# Substitutions in a nanobody designed against ArsD

The target was the arsenical resistance operon transcriptional repressor ArsD, from unclassified Chloroflexota.

Target sequence (possibly one domain of the protein): MNPTIRVTVIDDSQAEKCEGRCGLDLSRRETFISAAEALDRLFAGRVQLQYHELSDPQVGASYPDIAQKVATGSLALPLLLVNGKVRISGYFDIDLMQRVIQTEMEIEEP

Starting nanobody, numbered sequentially like the target: QVQLQESGGGLVQAGSSLRLACAATGSSFIFFAIGWYRQAPGKQRGMVAIIRISGITNYADSVKGRFTISRDNAKNTVYLQMNSLKPEDTATYYCHARTGPWSPDPDEPLDYWGQGTQVTVSS

Predicted starting complex, target first:
């Protein structure tokens, strides 16, 4: 049985909106569901997608190093974590997300 | 914060049909997989049917062709249509959901179980 890969997105839905092309906004419920459906099909149920709102005090308390780095500008939202490790900072869309997850699976399997 | 409530169980004769329902309630409910497991006395709980967030379904070999899992997202309800019931289908049927919270609580449990509903099939 292959272990589930945890993919966590951390973002702040209350932050000022970007102009022009924005990345994937997983704070929107329907966008989250669509992304989760796509990842489930692509990775045969191995990916479990989570979204955490950084402005929520419970999330900040659970990710204090990330909250500090975002506050100081060392990391830019949104963040994508794969199995707890930050893999993308600042921008991603569904295609980049899929590619990063696929690369992580290949590194862990060989 | 997710609660699962099963219904539709009962006592029926072999060859009959039953439809189980699992109603899910809870504020941030999104499930990655939801379905049915069953446990007969003296046996381990085993998978019966699962429907994943993508819509892909999986069935235990013993129920393929007789059982159909489906979902109604508007009612947050998953159904198990059980046709051509056999005495060996007698068990307590449990609804199970694997959820991933959509913000804000990273500590919320990912797996939820219902209390179970009894299905008894007499010969």
């Amino acid at each position: 049985m292959n272990p589930t890969i945890r993919v966590t997105v951390i973002d702040d839905s209350q932050a000022e909106k970007c102009e022009g092309r924005c990345g994937l906004d997983l704070s929107r419920r329907e966008t989250f569901i669509s992304a989760a459906e796509a990842l489930d099909r692509l990775f045969a149920g191995r990916v479990q997608l989570q979204y955490h709102e950084l402005s929520d005090p419970q999330v900040g308390a659970s990710y204090p190093d990330i909250a500090q780095k975002v506050a100081t500008g060392s990391l830019a939202l949104p963040l994508l974590l794969v199995n707890g490790k930050v893999r993308i900072s600042g921008y991603f869309d569904i295609d980049l997300m899929q590619r990063v997850i696929q690369t992580e699976m290949e590194i862990e399997e060989p | 914060q997710v609660q699962l409530q099963e219904s539709g169980g009962g006592l029926v004769q072999a060859g009959s049909s039953l439809r189980l329902a699992c109603a899910a309630t809870g504020s941030s409910f999104i499930f990655f997989a939801i379905g049915w497991y069953r446990q007969a006395p003296g046996k381990q709980r085993g998978m019966v049917a699962i429907i994943r967030i993508s819509g892909i379904t999986n069935y235990a070999d013993s129920v393929k062709g007789r059982f159909t899992i489906s979902r109604d997202n508007a009612k947050n309800t998953v159904y198990l249509q059980m046709n051509s019931l056999k005495p060996e289908d007698t068990a307590t049927y449990y609804c199970h959901a694997r959820t991933g919270p959509w913000s804000p609580d990273p500590d919320e449990p990912l797996d939820y179980w219902g209390q179970g509903t009894q299905v008894t099939v007499s010969s």

All structures and binding effects reported here were computed, and none was measured.

## 1. Glutamate in place of Phe29

The first design carried glutamate in place of Phe29 in CDR1, where the backbone had hydrogen-bonded to target Arg29. Following this substitution, the target was predicted to be bound better than by the starting nanobody.

Glu29 only grazed target Arg29, so direct contacts did not explain the gain. A negative charge near the arginine may have suited the site better than an aromatic ring with nothing to pack against. This design became the incumbent.

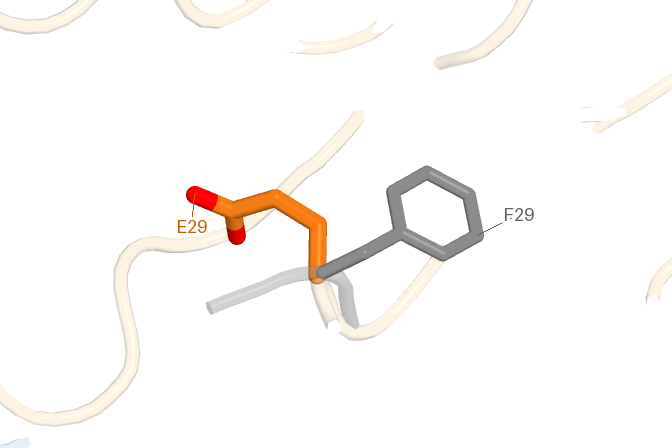
Glutamate in place of Phe29, with the old side chain gray and the new one orange; target residues, blue in these close-ups, are too distant to appear here. Throughout, dashed lines are the polar contacts of just the one model drawn; a bond that most other predictions lack is treated as absent in the text.

## 2. Leucine in place of Gly100

Leucine was put in place of Gly100, a CDR3 residue in marginal contact with target Gln48. As a result, predicted affinity toward the target was gained.

Leu100 packed against target Phe32 and Gln48, probably filling space between helix and strand that glycine had left empty. The binder's own Phe32 shifted from target Phe32, Ala36 and Leu49 toward Gly45. Binder Arg98 gained a hydrogen bond to target Gln48, although it also came near the like charge of target Arg6. Leu100 was carried forward.

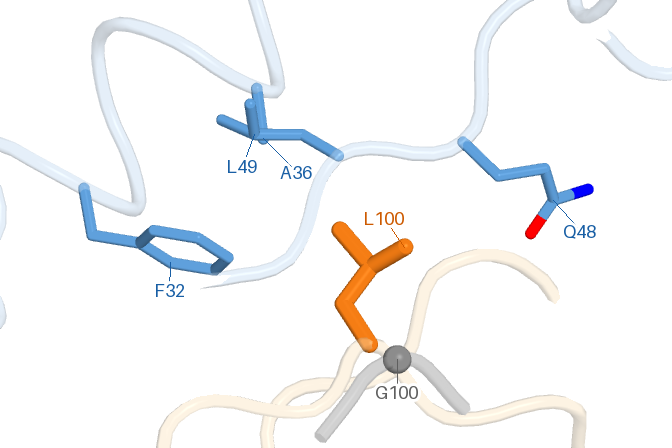
Leucine in place of Gly100, with target Phe32, Ala36, Gln48 and Leu49.

## 3. Phenylalanine in place of Leu100

This design had phenylalanine in place of Leu100, which lay against target Phe32 and Gln48. The model made it a far looser partner for the target than the incumbent.

The ring reached target Ala36 and Leu49 as well, but hydrogen bonds were lost between binder Arg98 and target Gln48 and between the backbones of binder Pro101 and target Tyr51. The bulkier side chain probably pushed CDR3 off the target strand. Leu100 stayed.

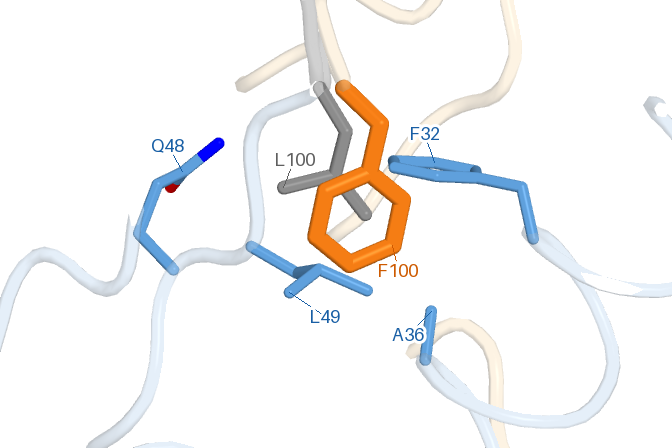
Phenylalanine in place of Leu100, with target Phe32, Ala36, Gln48 and Leu49.

## 4. Tyrosine in place of Arg98

Tyrosine was introduced in place of Arg98 in CDR3, which had packed against and hydrogen-bonded to target Gln48 while lying near target Arg6. Predicted binding went down sharply.

Tyr98 kept both interactions with Gln48 and removed the like-charge pairing, so the contacts did not account for the loss. The position may need a flexible or positively charged side chain. Arg98 was retained.

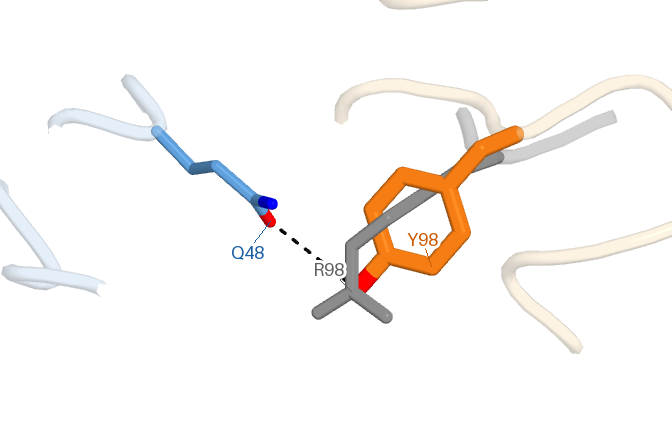
Tyrosine in place of Arg98, with target Gln48.

## 5. Arginine in place of Ser103

Arginine was placed in CDR3 instead of Ser103, whose backbone had hydrogen-bonded to target His52. Following the substitution, the target was predicted to be bound better than by the incumbent.

Arg103 formed a backbone-to-backbone hydrogen bond with target Tyr51, packed against Tyr51 and Glu53, and made a salt bridge with Asp56. Binder Pro104 gained contacts with target His52 and Gln58, and binder Pro106 with Gln58. The larger side chain apparently seated the loop along the acidic end of the strand. This design became the incumbent.

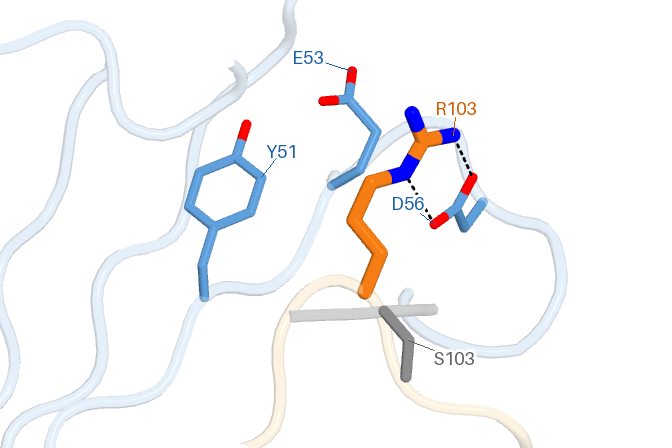
Arginine in place of Ser103, with target Tyr51, Glu53 and Asp56.

## 6. Phenylalanine in place of Trp102

Phenylalanine was tested in place of Trp102. This CDR3 residue had packed against target Ser27, Arg28, Arg29, Phe32 and Tyr51 and hydrogen-bonded to the backbone of Leu26. Predicted affinity was essentially neither gained nor lost.

Phe102 kept the packing but could not donate the hydrogen bond, suggesting that the aromatic surface mattered more than the indole nitrogen. The incumbent kept Trp102.

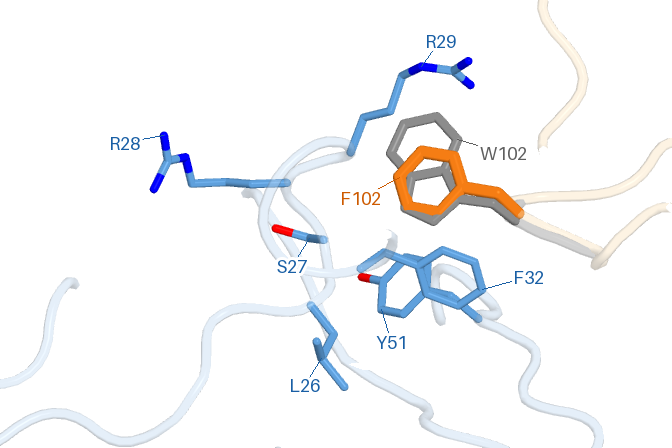
Phenylalanine in place of Trp102, with target Leu26, Ser27, Arg28, Arg29, Phe32 and Tyr51.

## 7. Valine in place of Leu100

This design carried valine in place of Leu100, the CDR3 residue resting on target Phe32 and Gln48. As a partner for the target, it was predicted to be about unchanged.

Val100 still packed against target Phe32 and exchanged Gln48 for Leu49. Binder Ser28 lost a hydrogen bond to target Arg29, and binder Trp102 lost contact with target Arg28. A medium-sized aliphatic group seemed sufficient here, where glycine offered too little and phenylalanine too much. Leu100 remained.

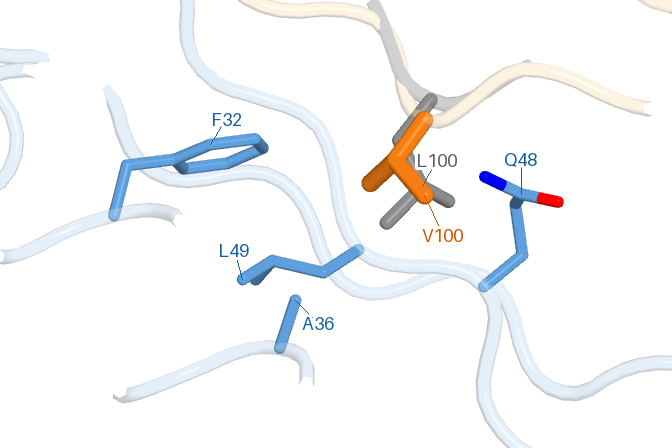
Valine in place of Leu100, with target Phe32, Ala36, Gln48 and Leu49.

## 8. Leucine in place of Ile30

Leucine was put in place of Ile30 in CDR1, which had packed against Arg29, Phe32 and Ile33 on the target helix. With this substitution, predicted binding went down.

Leu30 kept Arg29 and Ile33 but no longer reached target Phe32, and binder Ser28 lost its hydrogen bonds to target Arg29. New contacts elsewhere, including a backbone hydrogen bond from binder Thr99 to target Gln48, did not compensate. Isoleucine branches closer to the backbone, which may have fitted the helix better, and it was retained.

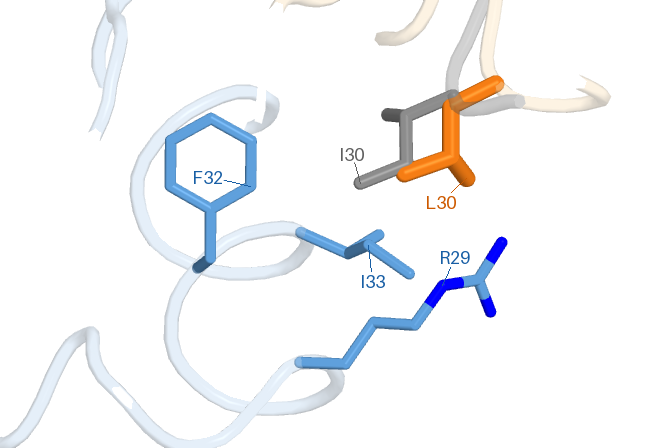
Leucine in place of Ile30, with target Arg29, Phe32 and Ile33.

## 9. Serine in place of Ile53

Serine was introduced in place of Ile53, a CDR2 residue lying against Ala36, Glu37 and Asp40 of the target helix. The target was predicted to be bound far worse than by the incumbent.

The modelled complex was too uncertain for new contacts to be assigned. A small polar side chain presumably could not cover Ala36 and the nonpolar parts of its acidic neighbors. Ile53 stayed.

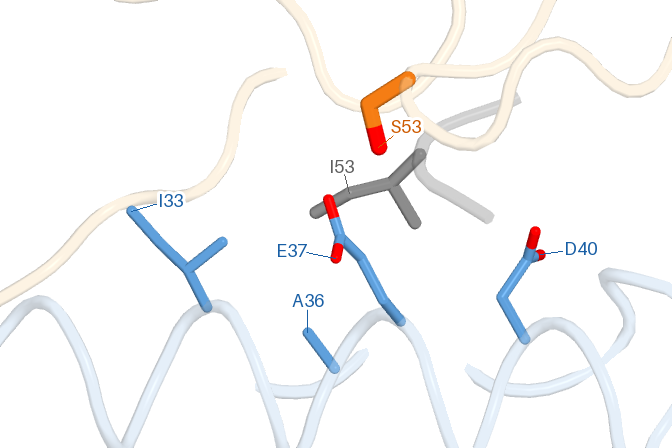
Serine in place of Ile53, with target Ile33, Ala36, Glu37 and Asp40.

## 10. Leucine in place of Trp102

This design had leucine in place of Trp102, which contacted target Leu26 through Arg29 as well as Phe32 and Tyr51. As a result, much predicted affinity was lost.

Leu102 touched only target Phe32 and Tyr51. Binder Pro101 also lost its packing against target Gln50 and its backbone hydrogen bond with Tyr51. Since phenylalanine had been tolerated, the site probably required a broad, flat ring rather than hydrophobicity alone. Trp102 was kept.

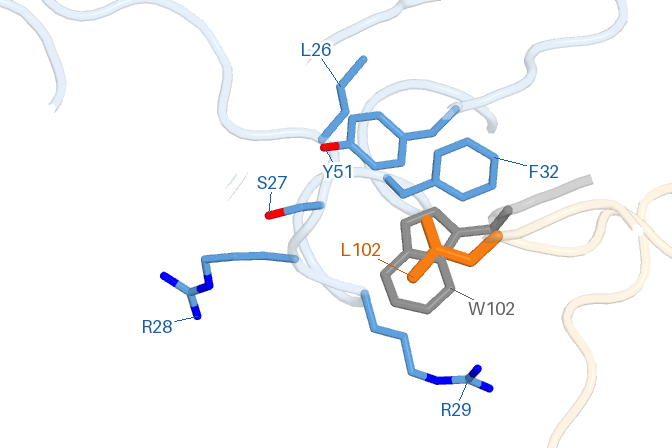
Leucine in place of Trp102, with target Leu26, Ser27, Arg28, Arg29, Phe32 and Tyr51.

## 11. Histidine in place of Arg103

Histidine was tested in place of Arg103, which contacted target Tyr51 and Glu53 and formed a salt bridge with Asp56. The model left the binder about as tight a partner as the incumbent.

His103 lacked the salt bridge but kept the packing and the backbone hydrogen bond with Tyr51, and it added a hydrogen bond to the backbone of target Ser27. Arginine's advantage over serine may therefore have come more from packing and backbone pairing than from charge. Arg103 remained.

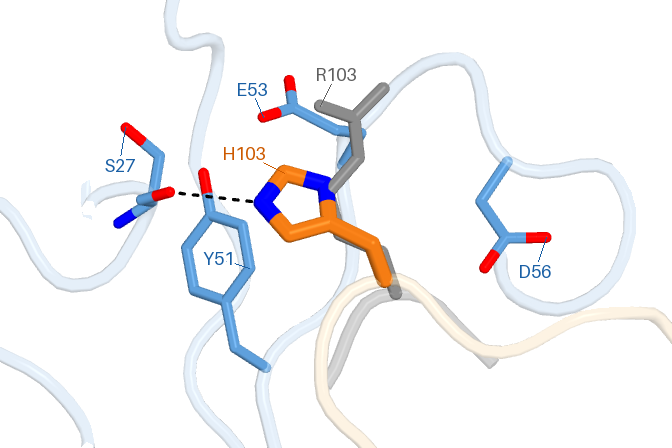
Histidine in place of Arg103, with target Ser27, Tyr51, Glu53 and Asp56.

## 12. Methionine in place of Pro104

Methionine was put in place of Pro104 in CDR3, which had packed against target His52 and hydrogen-bonded through its backbone to Gln58. Predicted binding stayed roughly flat.

The Met104 backbone bonded to His52 instead. Binder Arg103 moved its salt bridge from target Asp56 to Glu53, and binder Asp105 came to rest on Gln58. This part of the loop appeared to have alternative arrangements of similar value. Pro104 was retained.

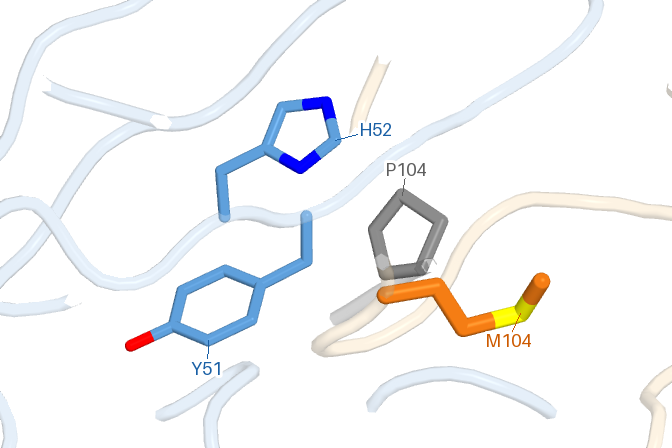
Methionine in place of Pro104, with target Tyr51 and His52.

## 13. Leucine in place of Pro101

This design carried leucine in place of Pro101, a CDR3 residue that packed against target Gln50 and paired with the backbone of Tyr51. The target was predicted to be bound about as well as by the incumbent.

Leu101 preserved both interactions and also reached target Gln48, while binder Ser28 and Ile30 lost contact with target Arg29. The backbone pairing, which did not require proline, was probably this position's main contribution. Pro101 stayed.

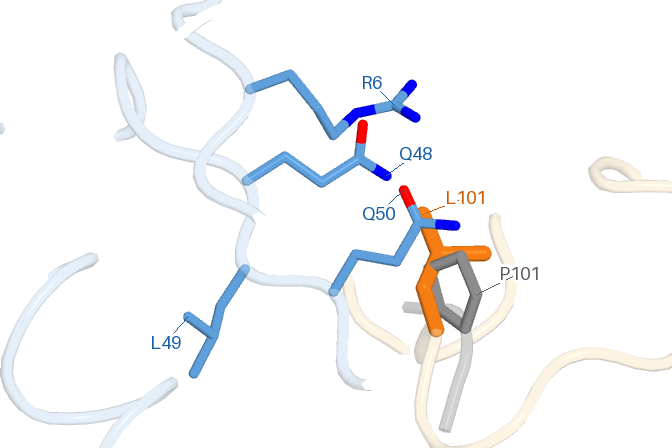
Leucine in place of Pro101, with target Arg6, Gln48, Leu49 and Gln50.

## 14. Lysine in place of Arg98

Lysine was introduced in place of Arg98, a hydrogen-bond partner of target Gln48. The substitution brought no clear gain or loss of predicted affinity.

Lys98 packed against Gln48 without the hydrogen bond. Tyrosine had kept that bond and fared far worse, so a long, flexible, basic side chain seemed to matter more than the bond itself. The incumbent kept Arg98.

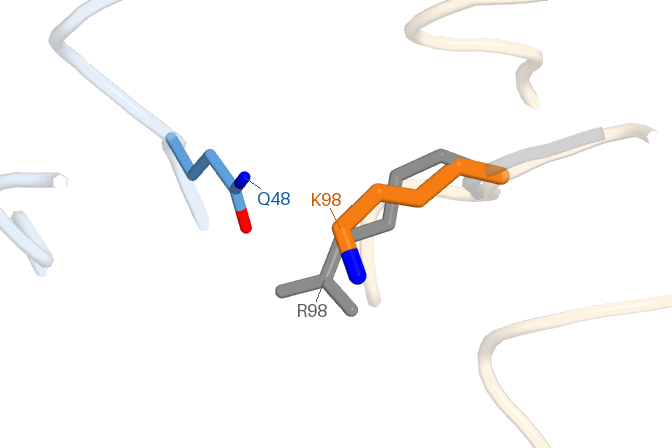
Lysine in place of Arg98, with target Gln48.

## 15. Methionine in place of Phe32

Methionine was tested in place of the binder's Phe32 in CDR1, which had packed against target Asp40, Gly45 and Gln48. The result was predicted to be a looser partner for the target.

Met32 touched only Asp40. Binder Ile30 also lost contact with target Phe32, and binder Leu100 moved from target Gln48 to Ala36. The rigid ring probably spanned the gap between helix and strand better than a flexible chain could. Binder Phe32 was retained.

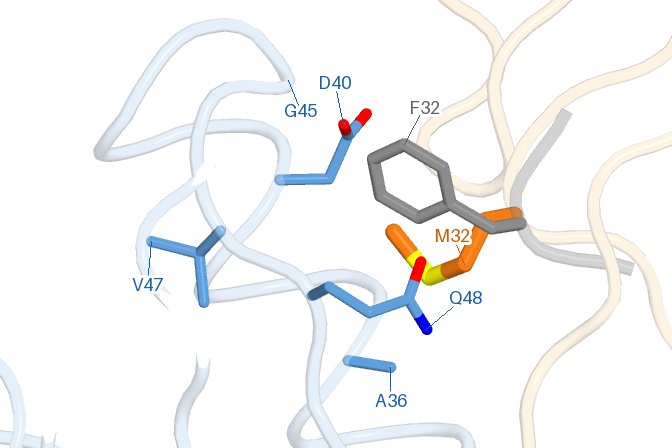
Methionine in place of binder Phe32, with target Ala36, Asp40, Gly45, Val47 and Gln48.

## 16. Serine in place of Ile56

This design had serine in place of Ile56, a CDR2 residue that only brushed target Arg41. Predicted binding stayed about level.

Ser56 made no persistent contact with the target, while binder Ser54 gained packing against Arg41. Position 56 was probably too peripheral for its hydrophobic bulk to matter. Ile56 remained.

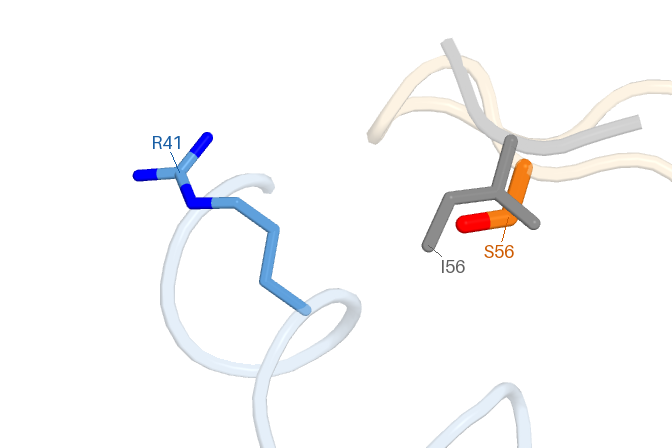
Serine in place of Ile56, with target Arg41.

## 17. Glutamine in place of Pro101

Glutamine was put in place of Pro101, which rested on target Gln50 and shared a backbone hydrogen bond with Tyr51. Following the substitution, the target was expected to be bound about as well as by the incumbent.

Gln101 kept these contacts and added a hydrogen bond to Gln50. Binder Glu29 gained a salt bridge with target Arg29, while binder Ser28 and Ile30 lost their contacts with it. As with leucine, the preserved backbone pairing seemed more important than the side chain. Pro101 was kept.

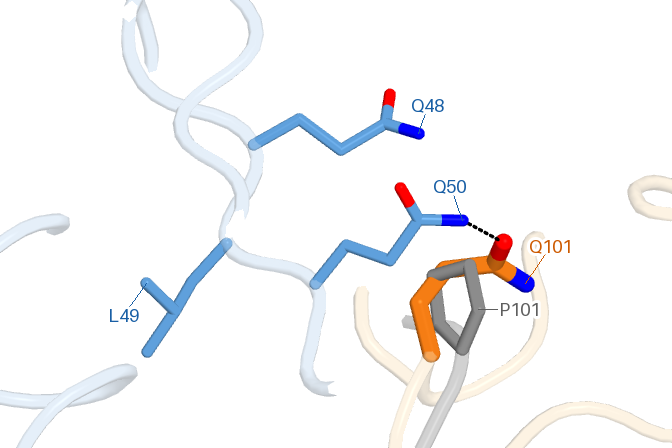
Glutamine in place of Pro101, with target Gln48, Leu49 and Gln50.

## 18. Alanine in place of Ser54

Alanine was introduced in place of Ser54 in CDR2, which had packed against target Asp40 and hydrogen-bonded to it through both backbone and side chain. Predicted affinity was neither appreciably gained nor lost.

Ala54 kept the backbone bond and packed against target Glu37 and Asp40. The hydroxyl therefore appeared dispensable, perhaps because water could satisfy the aspartate equally well. Ser54 stayed.

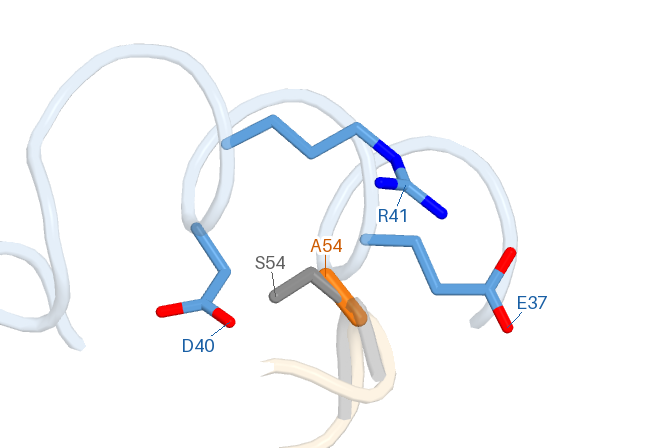
Alanine in place of Ser54, with target Glu37, Asp40 and Arg41.

## The best design and what the target favored

The best design was the fifth, which combined glutamate in place of Phe29, leucine in place of Gly100 and arginine in place of Ser103. It was predicted to bind far better than the starting nanobody, and its interface was modelled with confidence.

Final sequence: QVQLQESGGGLVQAGSSLRLACAATGSSEIFFAIGWYRQAPGKQRGMVAIIRISGITNYADSVKGRFTISRDNAKNTVYLQMNSLKPEDTATYYCHARTLPWRPDPDEPLDYWGQGTQVTVSS

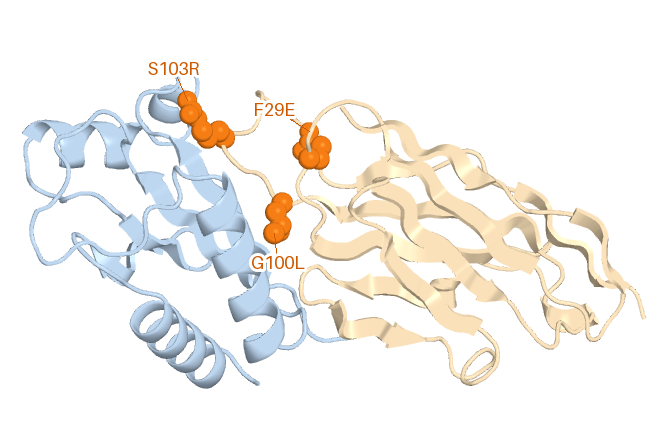
The whole final complex, with the target pale blue, the binder pale orange and the side chains that differ from the start as orange spheres.

Along the target helix, the predictions favored closely fitted nonpolar side chains: binder Ile30 against target Arg29, Phe32 and Ile33, binder Ile53 over Ala36, and binder Phe32 reaching from Asp40 to Gln48. Glutamate was preferred to phenylalanine at binder position 29, near target Arg29. Binder Arg52 formed a salt bridge with target Asp40, but its importance was not tested.

In CDR3, the predictions favored arginine or lysine at 98, leucine or valine at 100, an aromatic ring at 102, and arginine or histidine at 103. Binder residues 101 and 103 paired with the backbone of target Tyr51, and designs that lost the bond from 101 fared far worse. Binder positions 54, 56, 101 and 104 tolerated the substitutions tried.

The predictions argued against aromatic bulk at binder positions 98 and 100, loss of the ring at 32 or 102, a small polar residue at 53, and even the exchange of isoleucine for leucine at 30. Overall, they favored a good fit in shape and intact backbone pairing over additional side-chain hydrogen bonds.